# Substitutions in a minibinder against an Actinoplanes DUF6917 protein

A loop tyrosine is the most distinctive residue of the site considered here, on a DUF6917 domain-containing protein from Actinoplanes. Short strands and further loops around it present a mixture of polar, charged and hydrophobic side chains. The starting binder was a helical protein of 75 residues.

Target sequence: MNPHEDGPKRVVEAVLVKVLTHRRDDRGMTLESYASRCVRRGEVHELLTTDHEYTDPRMDRVSFLGFAEVTTAGVLDRGDEVLAGDRVIGTVLGFDACHFPNHYNILIRRDTPVTGPELGLTPEAAISFRQARGS

Starting binder sequence: MKDVKHITKEIKNYIKEEILSGKLPPENKEYAIGYLKSALNQIDDAMEVFDDDEEILYNLRRLKGYVKRVLKKLQ

Backbone model:
Amino acid sequence: MNPHEDGPKRVVEAVLVKVLTHRRDDRGMTLESYASRCVRRGEVHELLTTDHEYTDPRMDRVSFLGFAEVTTAGVLDRGDEVLAGDRVIGTVLGFDACHFPNHYNILIRRDTPVTGPELGLTPEAAISFRQARGS
Amino acid sequence: MKDVKHITKEIKNYIKEEILSGKLPPENKEYAIGYLKSALNQIDDAMEVFDDDEEILYNLRRLKGYVKRVLKKLQ
């Protein structure tokens, strides 16, 4: 390994351990001000989709994808692409840490919020987060 | 682009624009303290994840010291 080599940031990898199927129109989440979070191997975080913008005062419309266990650690940035297998399913919007330090809710921006089954997700689905082009 | 570039920039910008600007309203002080404490936790996590990268560690140690000094001024 060449520690001095400049390159794109590390792809964060995770595996879906539970699929969630519900949605809320009145969730009332407030995003952390941080646009970035470091995640460690073995951490389990909740994934949600929303059509909110990061500047909205509250994240009310959310649809749940599931819980994902991190298998390759790294840093998640707002705007990173989120993939299920090879398919981009949205971009990182931000984080809700209302249960800090136990886990984060990772919000994924989409034009249409979707649940895990609506994307065809099943347990053991590969999830990854990668730097978007032009970042 | 280095793995910690965005998180470092964001923390520094928050401090400069929200805390050092002279415009931190008293009602936002608790939020600012929470932000900085969360930043310290993130820096520590990143130092663990990138413990074999001396360039990243050097930058994270400098950032940690800066955040600690600002936090001390608020408390």

All structures and changes in binding were computed, and none was measured experimentally. Each step altered the incumbent, meaning the best design up to that point, and was compared with it. The starting design could not be placed on the target with confidence.

## Step 1: E10H

Binder Glu10, in helix 1, had no reliable target contacts when it was exchanged for histidine. The substitution was computed to be unfavorable. Replacing the carboxylate with an imidazole left the placement uncertain, so no contact could explain the result, and the starting design was retained.

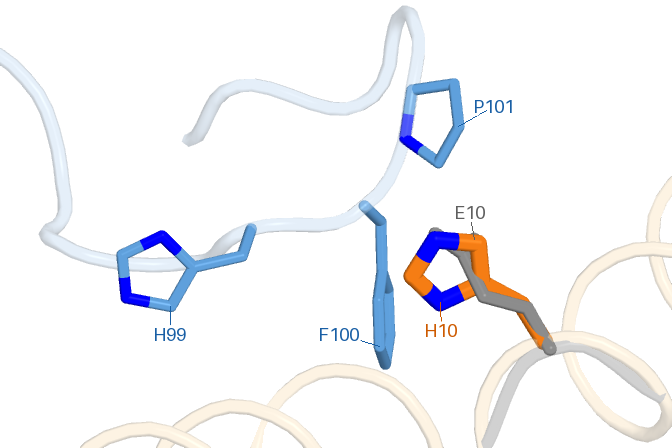
E10H near target His99, Phe100 and Pro101, with the old binder laid onto the new pose; in the close-ups the old side chain is gray, the new one orange and target residues blue. Only one of the repeated predictions is pictured each time, with dashes for its possible hydrogen bonds; the description keeps to bonds found in a majority of the models.

## Step 2: M1H

Histidine replaced Met1, a loop residue at the binder's N-terminus with no established partner. Predicted affinity decreased. The complex was still poorly defined, and the variant was dropped.

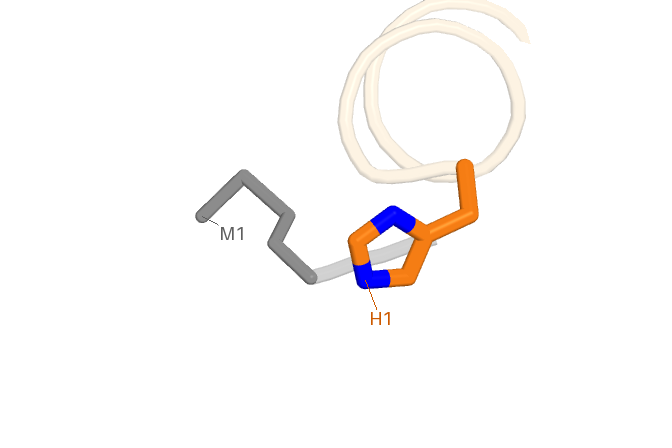
M1H, with the old binder laid onto the new pose and no target residue close enough to draw.

## Step 3: E10V

Binder Glu10, still without a defined contact, was changed to the small, β-branched valine. This variant was expected to be a weaker binder and was discarded. Valine suits helices less well than glutamate, which may have contributed, but no dependable binding mode emerged.

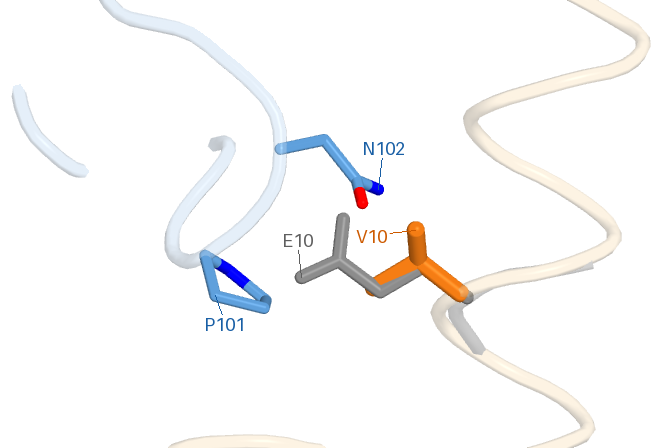
E10V near target Pro101 and Asn102, with the old binder laid onto the new pose.

## Step 4: E10Q

Glutamine preserved the shape of the unplaced binder Glu10 while removing its charge. The modelled interface deteriorated, and placement remained uncertain. Histidine, valine and glutamine all lacked the negative charge, a possible common cause that no contact confirmed. Glu10 was kept.

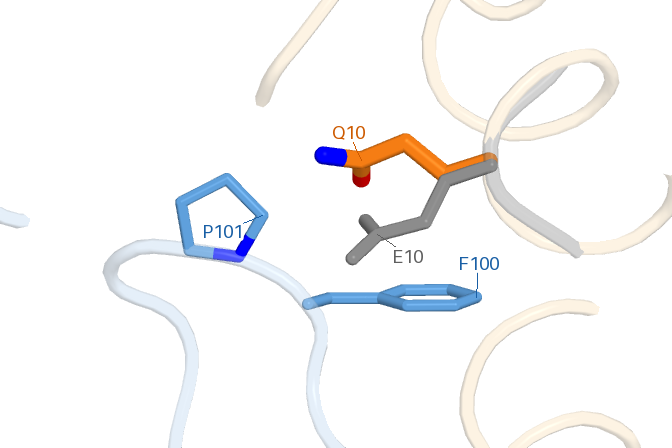
E10Q near target Phe100 and Pro101, with the old binder laid onto the new pose.

## Step 5: V49A

Val49, in binder helix 2, had no assignable partner and was shortened to alanine. Predicted affinity fell. The substitution removed hydrophobic surface, although without a settled complex its role was unclear. Valine stayed.

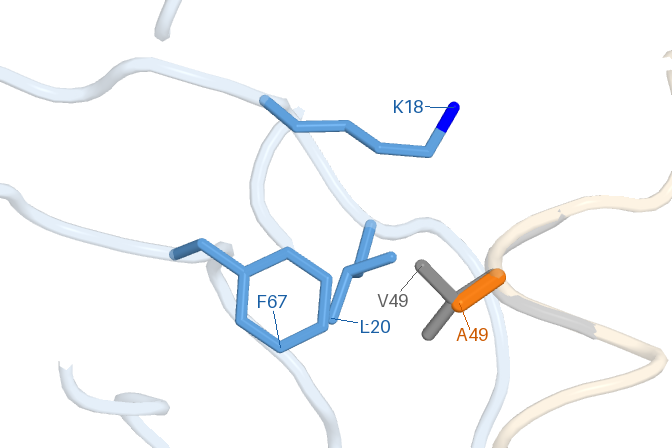
V49A near target Lys18, Leu20 and Phe67, with the old binder laid onto the new pose.

## Step 6: E48M and D52T

Binder Glu48 in helix 2 became methionine, and Asp52 in a nearby loop became threonine; neither had reliable contacts. The pair was computed to be unfavorable and was not retained. The binder remained unplaced, and the effects of removing each charge could not be separated.

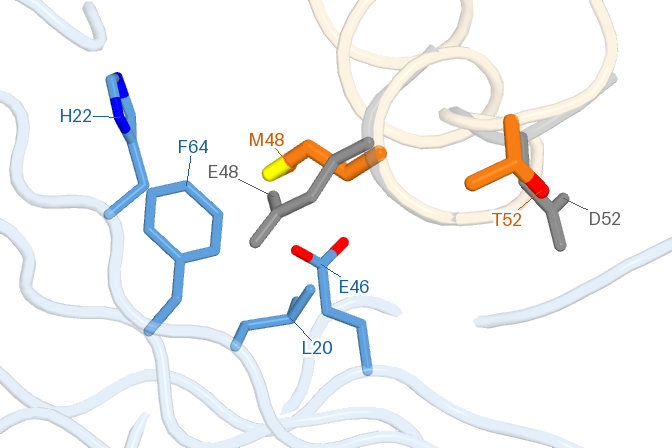
E48M and D52T near target Leu20, His22, Glu46 and Phe64, with the old binder laid onto the new pose.

## Step 7: D3S

Serine replaced Asp3, which lay in the binder's N-terminal loop without a known partner. A weaker binder was expected. Again there were no trustworthy contacts to interpret, and the starting design remained the incumbent.

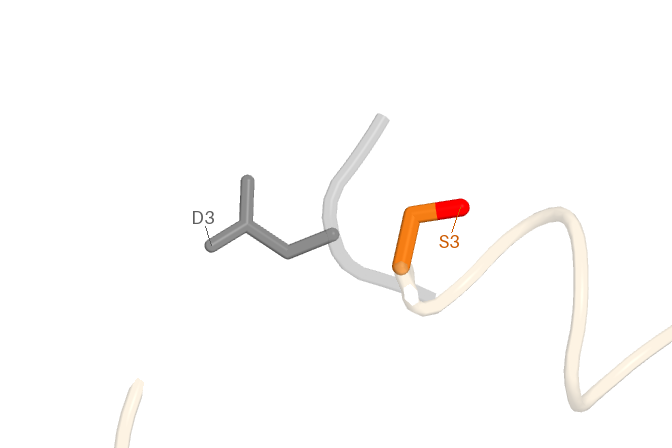
D3S, with the old binder laid onto the new pose and no target residue close enough to draw.

## Step 8: Y35E

Binder Tyr35, an aromatic residue of helix 2 with no defined contacts, was changed to glutamate. The modelled interface improved, and the variant became the incumbent.

The binder now adopted a credible position, in which Glu35 hydrogen-bonded to target Ser33 and made a backbone hydrogen bond with target Tyr34. A flexible polar side chain probably fitted against this loop more readily than the bulky ring had.

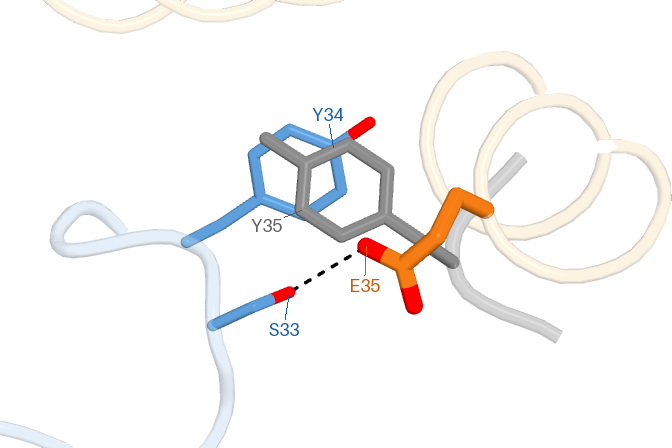
Y35E with target Ser33 and Tyr34.

## Step 9: Q42N

Gln42, in binder helix 2, rested against target Arg37 and hydrogen-bonded to the backbone of target Cys38. Asparagine offered the same amide on a shorter side chain. Predicted affinity decreased sharply.

The binding mode was no longer well defined. Because a backbone partner can move very little, the extra methylene of glutamine was probably needed to reach the strand. Gln42 was retained.

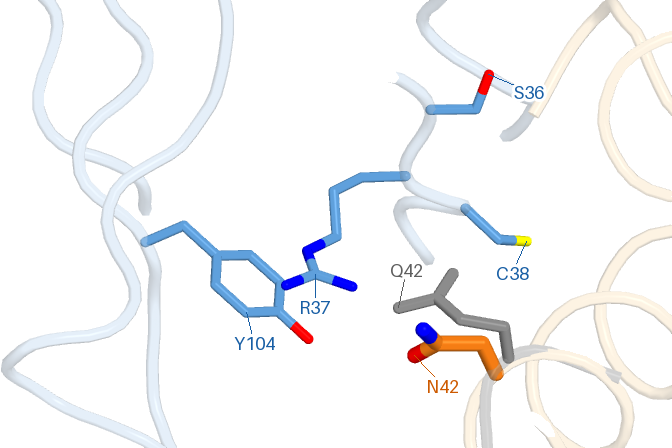
Q42N near target Ser36, Arg37, Cys38 and Tyr104, with the variant laid onto the earlier design's pose.

## Step 10: I7V

Ile7, in binder helix 1, packed against the target strand residues Ser36 and Val75. Its replacement by valine was computed to be strongly unfavorable.

The variant could not be docked with confidence and was rejected. Valine is only a methylene smaller, which suggested that packing here depended on the side chain reaching as far as a δ carbon.

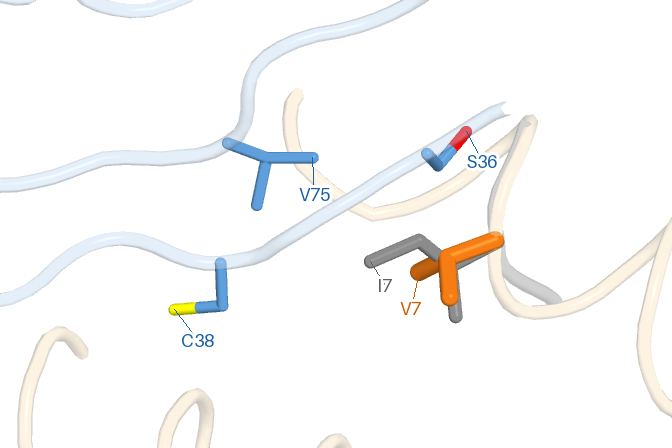
I7V with target Ser36, Cys38 and Val75.

## Step 11: E35Q and S38I

In binder helix 2, Glu35 was changed to glutamine and Ser38 to isoleucine. Glu35 had been hydrogen-bonded to target Ser33 and, through backbone, to Tyr34, while Ser38 only grazed target Tyr34 and Arg37. The double variant was expected to be a much stronger binder, and both substitutions were carried forward.

Gln35 preserved the hydrogen bonds and also packed against target Tyr34, as did Ile38. Better burial of the tyrosine ring was a plausible cause, as was removal of a negative charge near target Glu32. Neither substitution was tested alone, so the gain belonged to the pair.

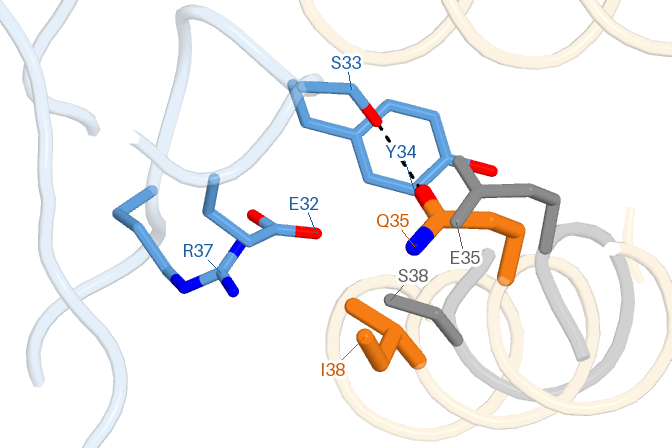
E35Q and S38I with target Glu32, Ser33, Tyr34 and Arg37.

## Step 12: I7G

Glycine replaced binder Ile7, which in the incumbent lay against target Ser36. The modelled interface deteriorated severely.

As with valine, the defined binding mode was lost, consistent with a need for a sizeable aliphatic side chain. Glycine may also have destabilized helix 1. The incumbent was unchanged.

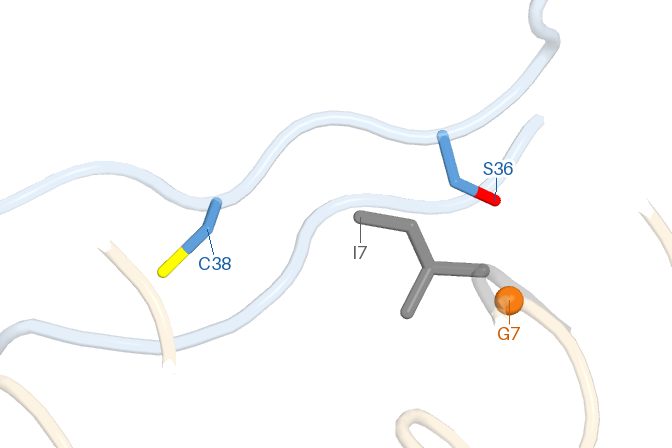
I7G near target Ser36 and Cys38, with the variant laid onto the earlier design's pose.

## Step 13: N41K

Asn41, in binder helix 2, made no persistent contact with the target and was changed to lysine. Predicted affinity increased, and this design became the incumbent.

Lys41 packed against the target loop residues Phe100 and Pro101, although it also brought a positive charge close to target Arg40. Its long aliphatic segment probably reached a hydrophobic patch that asparagine could not, outweighing any repulsion.

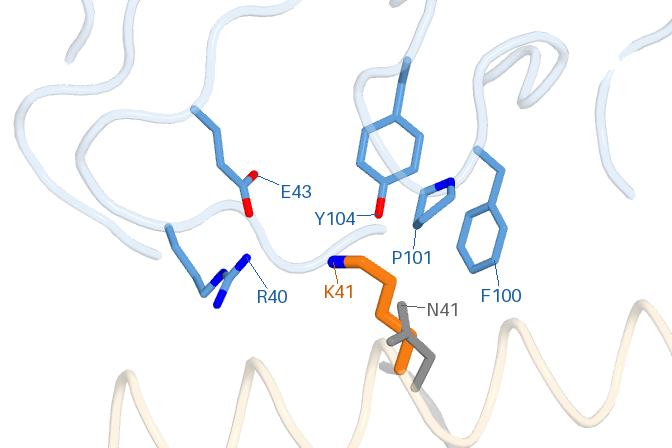
N41K with target Arg40, Glu43, Phe100, Pro101 and Tyr104.

## Step 14: I11Y

Ile11, in binder helix 1, packed against target Tyr34 and was itself exchanged for tyrosine. The substitution was computed to be highly unfavorable.

No reliable placement survived, and Ile11 was kept. The larger, rigid ring may have crowded target Tyr34 or disturbed the packing between the binder's helices.

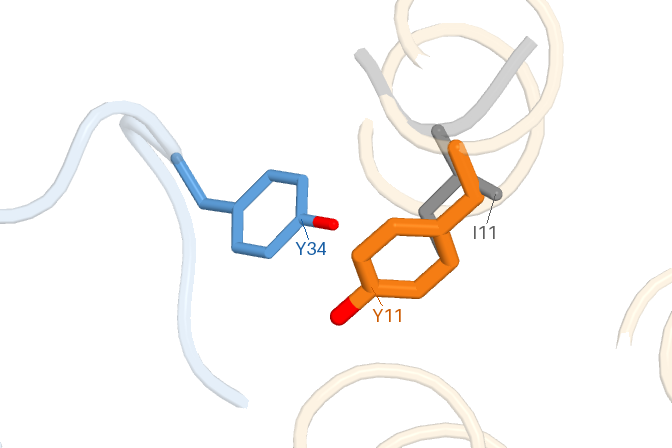
I11Y with target Tyr34.

## Step 15: K2N

Lys2, in the binder's N-terminal loop, made only glancing contact with target Asp6 and Gly7 before it was changed to asparagine. Predicted affinity was essentially unchanged, and the incumbent stood.

Asn2 hydrogen-bonded to the backbone of target Gly7 and to target Gln131. Such bonds from a probably mobile terminus may have done little more than replace bonds to water.

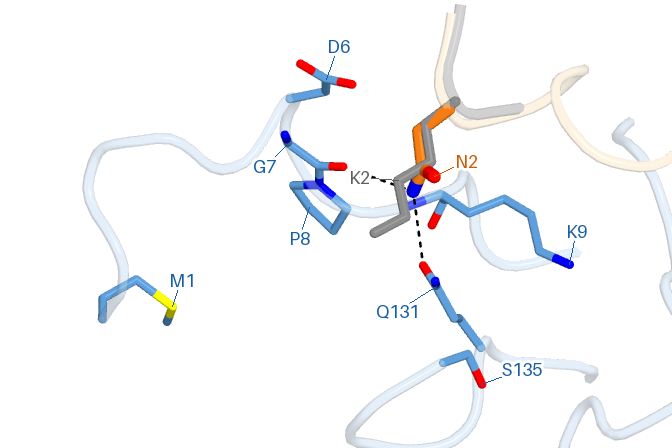
K2N with target Met1, Asp6, Gly7, Pro8, Lys9, Gln131 and Ser135.

## Step 16: D3E and I38S

Binder Asp3 was lengthened to glutamate, and binder Ile38 was returned to serine. Asp3 had packed against target Lys9 and hydrogen-bonded to the backbone of target Arg10, while Ile38 had contacted target Tyr34 and Phe100. The variant was expected to be a far weaker binder and was rejected.

Glu3 maintained the aspartate's contacts and added packing against Arg10. Ser38 hydrogen-bonded to target Arg37 but no longer packed on either aromatic ring. Elsewhere, the hydrogen bonds from binder Tyr31 to target Ser33 and from binder Gln42 to target Tyr104 disappeared. Loss of the isoleucine was the likelier cause, in agreement with step 11, although neither step isolated it.

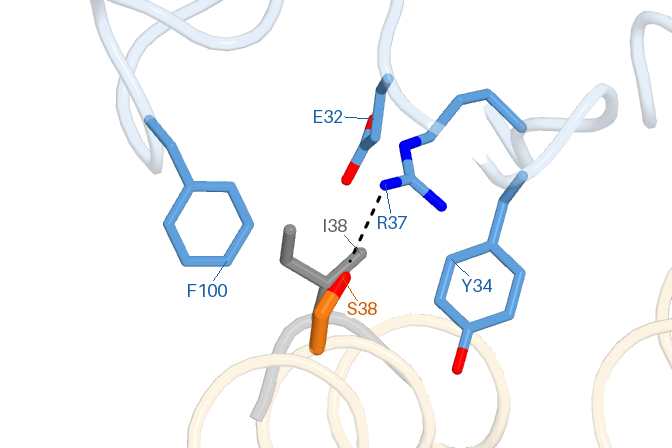
I38S with target Glu32, Tyr34, Arg37 and Phe100.

## Step 17: I7L

Binder Ile7, now in contact with target Ser36 and Arg37, was replaced by its isomer leucine. The modelled interface improved, and the substitution was adopted.

Leu7 packed against Ser36 alone, while binder Glu10 gained packing against the same serine, so the contacts explained the gain only in part. Unlike valine and glycine, leucine retained the reach of isoleucine. Its different branching and greater helix propensity may have let helix 1 settle better against the strand.

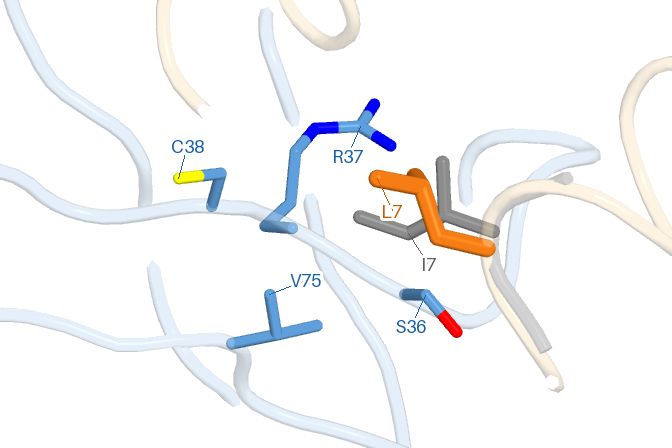
I7L with target Ser36, Arg37, Cys38 and Val75.

## The resulting design

The best design overall was that of step 17, which differed from the start by I7L, Y35Q, S38I and N41K. It was expected to be a much stronger binder than the starting design, and its interface was predicted with confidence.

Final binder sequence: MKDVKHLTKEIKNYIKEEILSGKLPPENKEYAIGQLKIALKQIDDAMEVFDDDEEILYNLRRLKGYVKRVLKKLQ

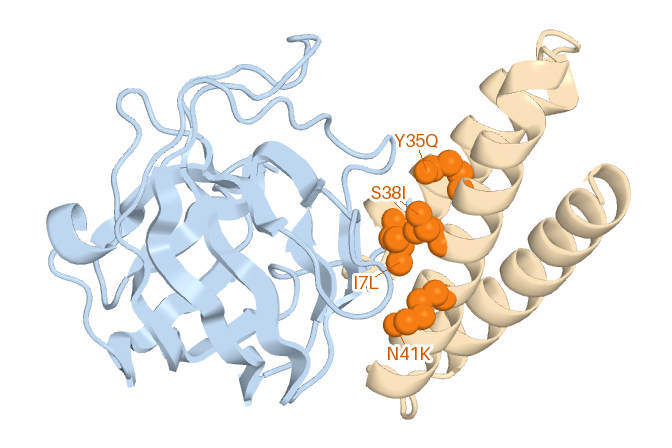
The whole final complex, with the target pale blue, the binder pale orange and side chains that differ from the start shown as orange spheres.

## What the predictions favored at this site

The predictions favored a binder that surrounded target Tyr34, as binder Glu10, Tyr14, Gln35 and Ile38 did in the final model. Position 35 suited a flexible polar side chain, and Gln35 ended with a hydrogen bond to target Glu32, while binder Tyr31 bonded to target Ser33. Position 38 appeared to want a hydrophobic residue spanning target Tyr34 and Phe100, although it was only varied in pairs. At position 41, the long lysine was preferred for covering target Phe100 and Pro101.

Along the target strand from Ser36 to Cys38, reach appeared decisive. Position 7 favored leucine, followed by isoleucine. Position 42 favored a full-length glutamine, which bonded to the target's Cys38 backbone and to Tyr104. Binder Glu10 bonded to the backbone of target Ala35 and Ser36.

Further along, binder Asp45 and Glu48 formed salt bridges with target Arg40, while binder Val49 and Phe50 packed against target Ala73 and Val75, respectively. At the N-terminus, binder Asp3 bonded to the backbone of target Arg10. These roles rested mainly on the final model, since the positions were untested, changed in pairs or changed before the binder had a defined position.

The predictions argued against shortening residue 7 or 42, against tyrosine at 11 or 35, and probably against serine at 38. Added hydrogen bonds at position 2 brought no computed benefit, whereas packing against the target's aromatic residues repeatedly accompanied higher predicted affinity.